The target was a DNA-binding domain-containing protein from Listeria, possibly a single domain of it: MEIKTETSGSASTYTVSNADKLALTFVVSGGESWIQVTNASGSSLFGGLIADGETKTIDLAGSKSAKVTIGNATPVTFKINDQVADLAKDAITQKLTINLTDSTSTDTGTSSSSAQ

The starting design was a 63-residue minibinder: SGMTKEEIQKEMRKLLRLLKELPEEEQPESFEKFEEVANDPEKLDKYGDIVLDEIKEYVEEKR

Computed backbone of the complex, before any changes:
Amino acid sequence: MEIKTETSGSASTYTVSNADKLALTFVVSGGESWIQVTNASGSSLFGGLIADGETKTIDLAGSKSAKVTIGNATPVTFKINDQVADLAKDAITQKLTINLTDSTSTDTGTSSSSAQ
Amino acid sequence: SGMTKEEIQKEMRKLLRLLKELPEEEQPESFEKFEEVANDPEKLDKYGDIVLDEIKEYVEEKR
């Protein structure tokens, strides 16, 4: 599984490839944080405070995209499918977009994207 | 953000009153957590901006 991370200010976009599903994990230590997770349809999958020493995993239930708001990123370790995903270093409040893509479909198109 | 803590709290409370008038099954599951942030000065200072935005988005989805 690969995670490509693109960060602009306090917003980060994670493009996940070579995975069949998305599950997001928030490990909180040394503080607390508000965490909200919504799916691509805008439905809230989680919203609340995660306390010091707690871990919360949100299974996206087959959704290929999610948006996350992290209220206080300092004490938070973020994982996608149990793989650590980097957070922006300069921002306490962060907005994340996670997209699951079929990047294996680009194997045959690698030359094509270069040629175009 | 551009708003003071008091302005954020006032707007949050206004919107939460509107959401409370909805049928219980239409109210956000996070309603009590929104109230917790609105009424705790430390949480309001830390999370008020983002939680207000979340409440506004919820209200707009119900329009």

The site comprised target strand residues, including S33, W34, Q36, G47, G48, L49 and T69, and loop residues such as E32, G71, N72 and T93. The binder met it with helices 2 and 3 and the loop before helix 2. Every structure and effect described here was computed, and none rests on a binding measurement. Each round altered the best design so far, called the parent, and was compared with it.

## Round 1: K33Q and K43L

Together, K33Q in helix 2 and K43L in helix 3 were predicted to boost binding greatly. Q33 kept the lysine's packing against target W34 and G48 and added a hydrogen bond to the backbone of target L49. L43 lay against L49 as K43 had, offering a nonpolar partner to a nonpolar residue. Binder Y47 also gained a hydrogen bond to target E32. Neither substitution could be credited alone, and both were carried forward in the new parent.

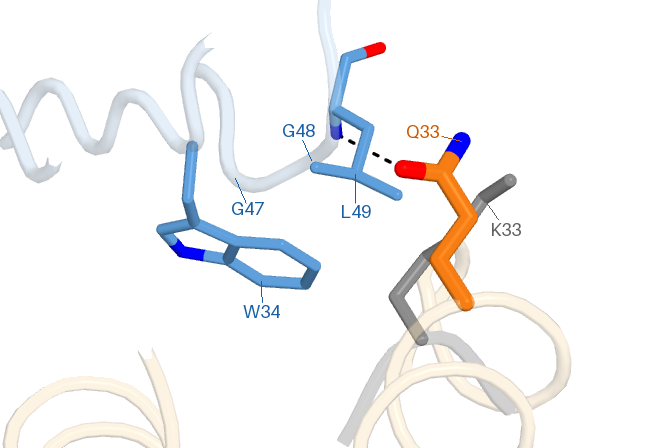
K33Q, with the old side chain in gray, the new one in orange and target W34, G47, G48 and L49 in blue. Only one of the repeated predictions is pictured each time, with dashes for its possible hydrogen bonds; the text counts only contacts that most of the models share.

## Round 2: Y47F

Y47F, in helix 3, was expected to hurt badly. The tyrosine had hydrogen-bonded to both the backbone and side chain of target E32. Phenylalanine still packed against target E32, S33, W34, L49, G71 and N72, but without a hydroxyl it lost that bonding. Ring packing alone was apparently insufficient, and Y47 stayed.

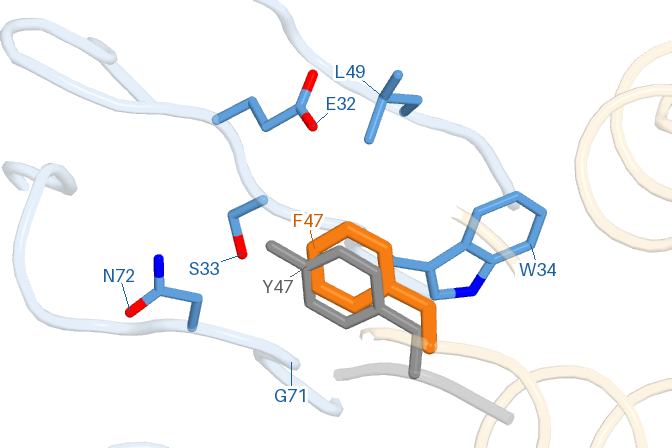
Y47F beside target E32, S33, W34, L49, G71 and N72.

## Round 3: F31L and Y47F

Pairing F31L with Y47F was predicted to diminish binding. Binder position 31, in helix 2, had no lasting target contact with either side chain. F47 again lacked the hydrogen bonding to target E32, and here stopped packing against it too. The contacts did not explain why the penalty was milder than for Y47F alone. Neither substitution was kept.

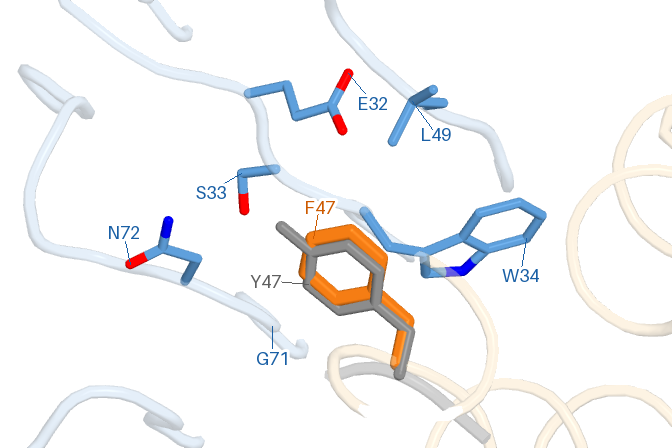
Y47F among target E32, S33, W34, L49, G71 and N72.

## Round 4: I50V

Shortening a helix 3 side chain with I50V was expected to hurt. Isoleucine had rested on target W34 and T69, whereas valine, one carbon smaller, packed against target T93 instead. The extra carbon probably supplied the reach needed to cover the tryptophan, and the parent retained I50.

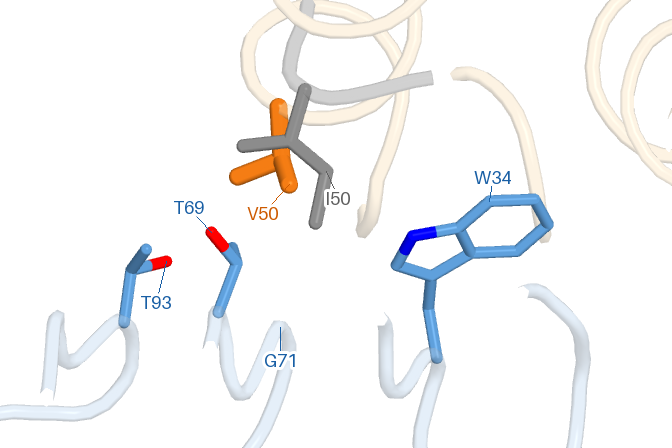
I50V with target W34, T69, G71 and T93.

## Round 5: L43R

L43R left predicted binding about the same. Arginine preserved the packing on target L49 and formed a salt bridge with target E32. However, binder K46 lost its own salt bridge to E32, and binder Y47 lost its hydrogen bond to that side chain. The glutamate seemed simply to have exchanged partners, so L43 remained.

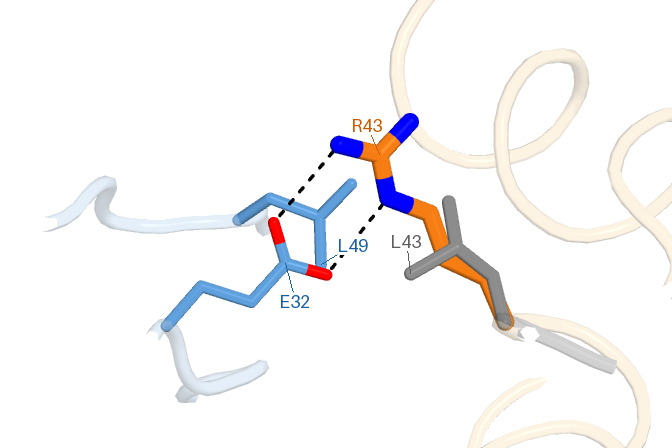
L43R next to target E32 and L49.

## Round 6: V37I

For V37I, in helix 2, the prediction was diminished binding. Both side chains packed on target W34, but with isoleucine present, binder I50 lost its contacts with target W34 and T69. The added bulk may have disturbed the fit of neighbouring groups around the ring. V37 was retained.

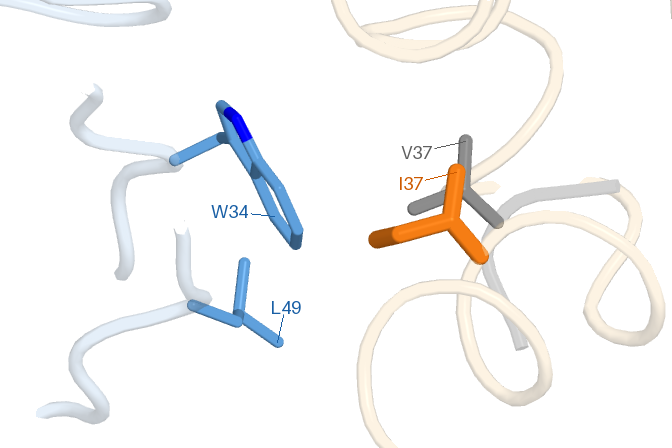
V37I near target W34 and L49.

## Round 7: E54T

E54T, in helix 3, was predicted to diminish binding sharply. Glutamate had hydrogen-bonded to target W34, presumably accepting from the indole NH, and packed against W34 and target Q36. Threonine kept only the Q36 contact, probably being too short to reach the ring. Binder Y47 also left target N72. New contacts from binder S30 to target S44 and binder Q33 to target G47 did not compensate, and E54 stayed.

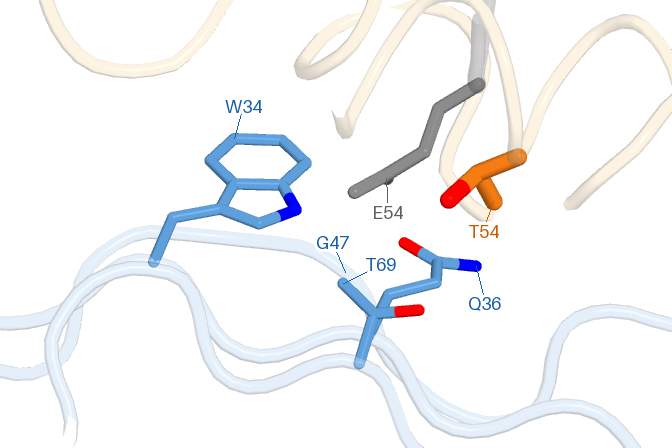
E54T with target W34, Q36, G47 and T69.

## Round 8: E54D

E54D was expected to hurt. Aspartate kept the hydrogen bond to target W34 and the packing on Q36, and added a hydrogen bond to target T69 and a salt bridge to target K95. Yet the binder shifted: positions 50 and 54 no longer packed on W34, and binder S30 lost its hydrogen bond to the backbone of target G47. The shorter acid apparently found its partners at the expense of the original fit, and it was not adopted.

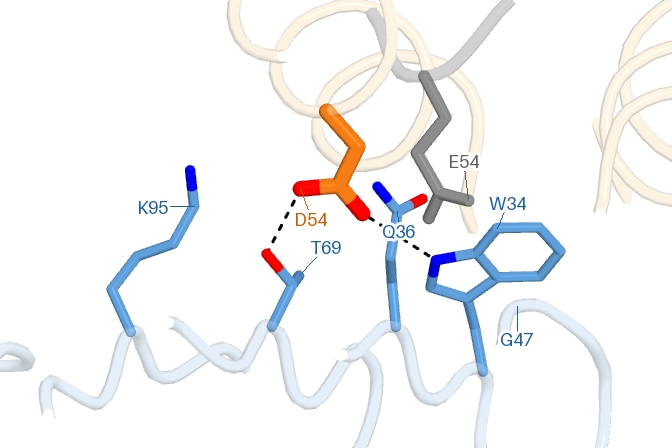
E54D with target W34, Q36, G47, T69 and K95.

## Round 9: E36K

The charge reversal E36K, in helix 2, was predicted to boost binding. Glutamate had only grazed target L49, while lysine packed against it, plausibly using its long hydrocarbon stem. Positive charge might also have suited an acidic target, although no new salt bridge appeared. This design became the parent.

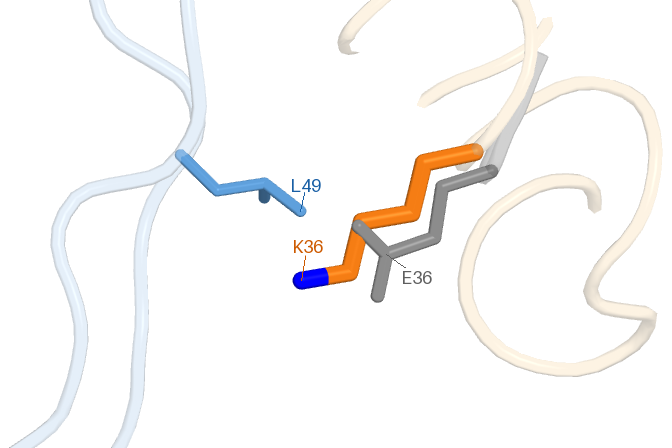
E36K alongside target L49.

## Round 10: I50V

Tried on the new parent, I50V was again expected to hurt. Isoleucine's packing on target W34 and T69 gave way to glancing contacts with those residues and T93. Although binder Y47 gained packing against target E32, valine once more appeared too small for its place, and I50 was kept.

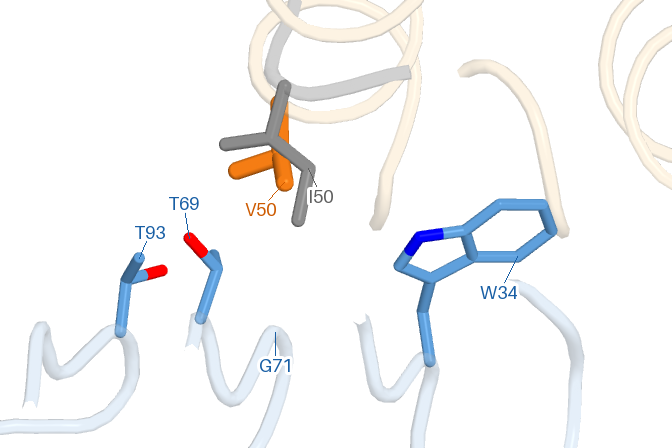
I50V shown against target W34, T69, G71 and T93.

## Round 11: K5A and S30P

K5A and S30P together were predicted to diminish binding greatly. Binder position 5, in helix 1, had no stable target contact before or after. In the loop, S30 had hydrogen-bonded to the backbone of target G47, which proline merely brushed. Proline cannot donate a hydrogen bond and restricts the backbone, making it the likelier cause, though it was not tested alone. Both were discarded.

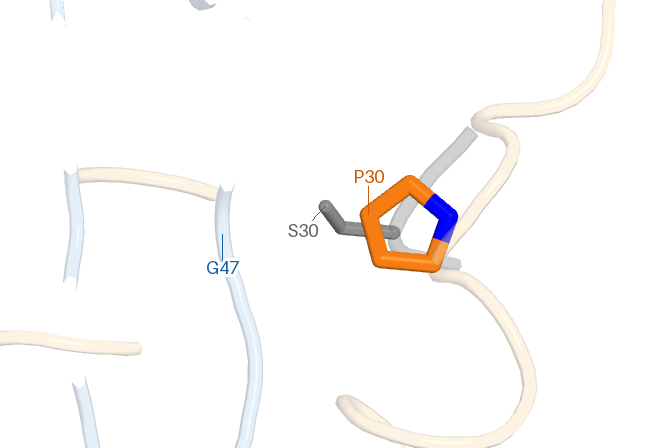
S30P beside target G47.

## Round 12: F34Y and D53E

With F34Y in helix 2 and D53E in helix 3, little change in binding was predicted. Tyrosine packed on target W34 as phenylalanine had, with no target partner for its hydroxyl. E53 reached target K95 to form a salt bridge that D53 had not made. Exposed salt bridges often add little because water competes for both charges. The parent stood.

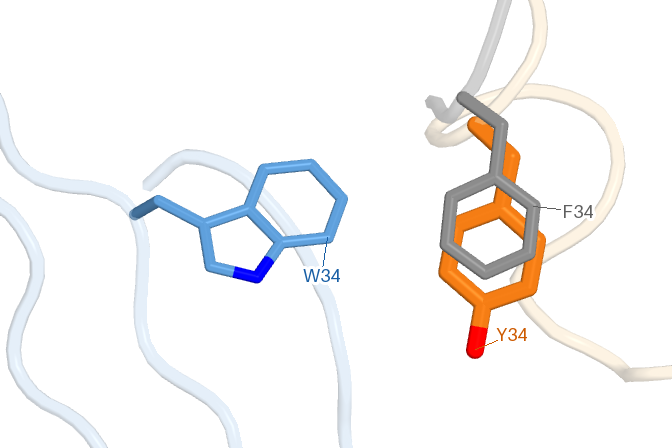
F34Y next to target W34.

## Round 13: V51W and E54Y

The helix 3 pair V51W and E54Y was expected to hurt severely. Binder V51 and E54 had both packed against target W34, with E54 also hydrogen-bonding to it. After substitution, no reliable bound arrangement emerged, so new contacts could not be assigned. The large rings may have overcrowded the site, but their separate effects were unknown. Neither was kept.

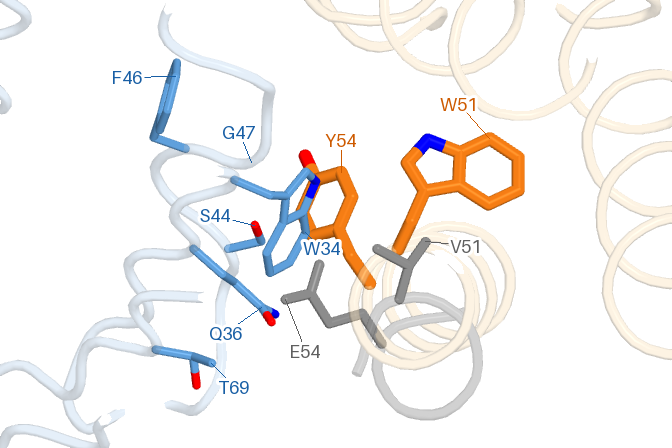
E54Y and V51W with target W34, Q36, S44, F46, G47 and T69.

## Round 14: K36S and Y47W

A large loss of binding was predicted for K36S with Y47W. Serine gave up the lysine's packing on target L49. Tryptophan covered much the same surface as tyrosine but made no hydrogen bond to target E32. Binder Q33 also lost its hydrogen bond to L49, L43 its packing on L49, and I50 its packing on target W34, despite some new contacts elsewhere in helix 3. Either substitution could have contributed, and both were dropped.

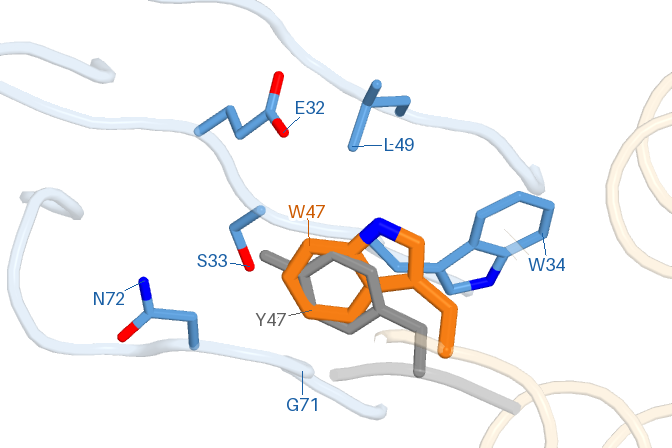
Y47W among target E32, S33, W34, L49, G71 and N72.

## Round 15: V51I

V51I was expected to hurt. Isoleucine packed on target W34 as valine had, but its binder neighbour I50 moved off W34 and onto target T93. As with V37I, enlarging one side chain at the ring seemed to displace another. V51 remained.

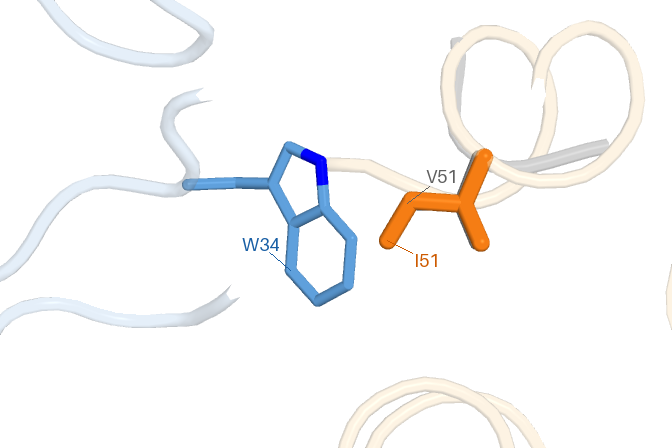
V51I against target W34.

## Round 16: D53E

On its own, D53E was expected to make no real difference. Aspartate had no steady target contact, and glutamate only skimmed target K95, without the salt bridge of round 12. Comparing the two rounds suggested that F34Y had also been roughly neutral. The parent was unchanged.

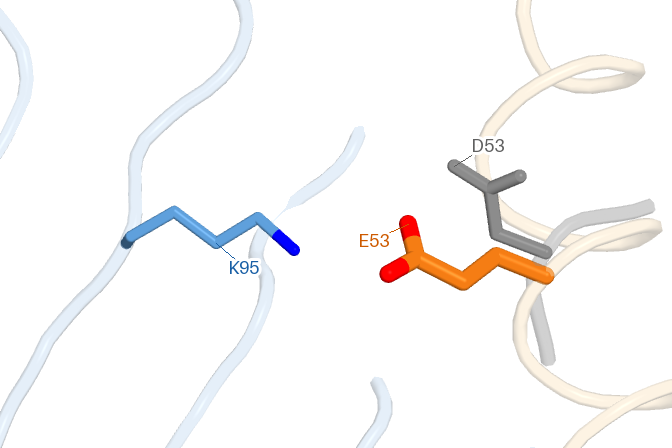
D53E near target K95.

## Round 17: S30G and E54Q

Combining S30G with E54Q was predicted to diminish binding steeply. Glycine lost the serine's hydrogen bond to target G47 and probably loosened the loop. Glutamine still hydrogen-bonded to target W34 and touched Q36, but it lacked the charge and no longer packed on W34. The penalty could not be divided between the substitutions, and neither was retained.

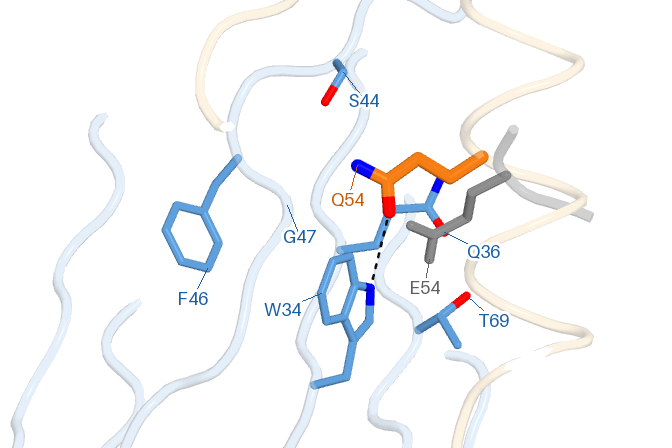
E54Q with target W34, Q36, S44, F46, G47 and T69.

## Round 18: I50S

I50S was expected to hurt greatly. Where isoleucine had packed on target W34 and T69, the serine variant yielded no dependable model of the complex. A small polar group probably left this nonpolar patch uncovered, extending the trend seen with valine. I50 stayed.

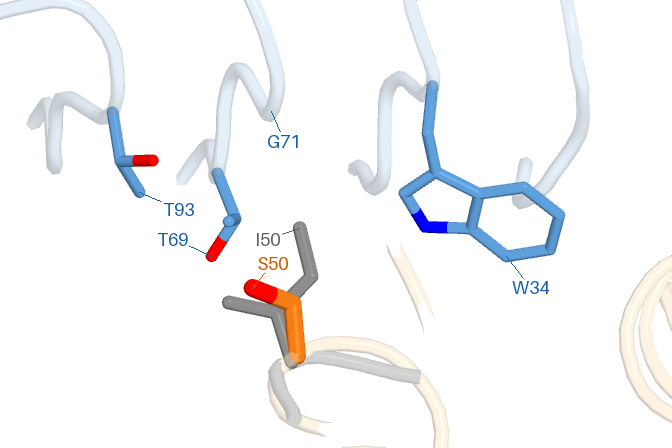
I50S with target W34, T69, G71 and T93.

## Round 19: V37M and E54F

V37M with E54F was predicted to diminish binding substantially. Methionine maintained the contact with target W34, but phenylalanine neither hydrogen-bonded to nor packed on it, lying against target Q36 and T38. Binder Q33 and I50 also came off W34, and binder K36 off target L49. The damage resembled that from earlier substitutions at both positions, so neither could be singled out. Both were rejected.

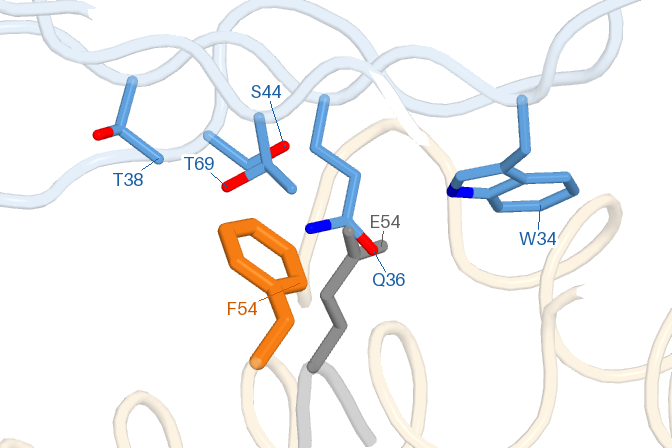
E54F with target W34, Q36, T38, S44 and T69.

## The resulting design

The best design came from round 9 and carried K33Q, E36K and K43L. It had a confidently modelled interface and was predicted to bind far better than the starting design.

Its sequence was: SGMTKEEIQKEMRKLLRLLKELPEEEQPESFEQFEKVANDPELLDKYGDIVLDEIKEYVEEKR

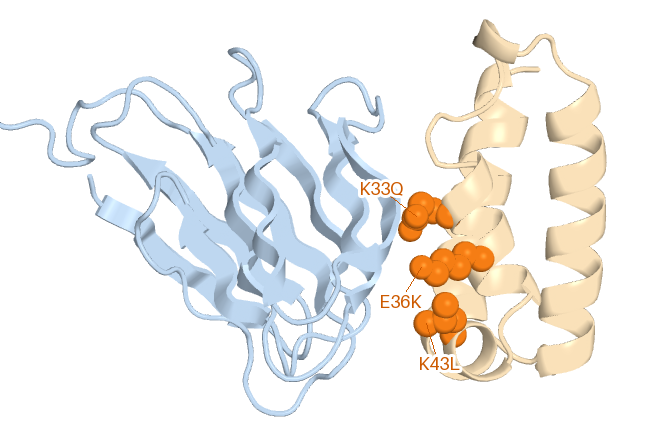
The whole final complex, with the target in pale blue, the binder in pale orange and side chains that differ from the start as orange spheres.

## What this target wants from a binder

The predictions favored a closely fitted enclosure for target W34, built from binder Q33, F34, V37, Y47, I50, V51 and E54. Size mattered in both directions: valine was preferred to isoleucine at 37 and 51, but isoleucine to valine or serine at 50. Position 34 appeared to accept phenylalanine or tyrosine.

The favored polar anchors were tyrosine at 47, with its hydroxyl bonded to target E32, and glutamate at 54, long enough both to hydrogen-bond to W34 and to pack against it. Serine at 30, bonded to the backbone of target G47, also seemed worth preserving, although it was only replaced alongside other substitutions.

Around target L49, the predictions favored lysine over glutamate at binder position 36, and glutamine at 33 together with leucine at 43, where arginine served about equally well. Added salt bridges to target E32 or K95 brought no net predicted gain. The changes to avoid were removing the hydroxyl at 47, shortening or replacing the glutamate at 54, and any resizing that drew I50 away from W34.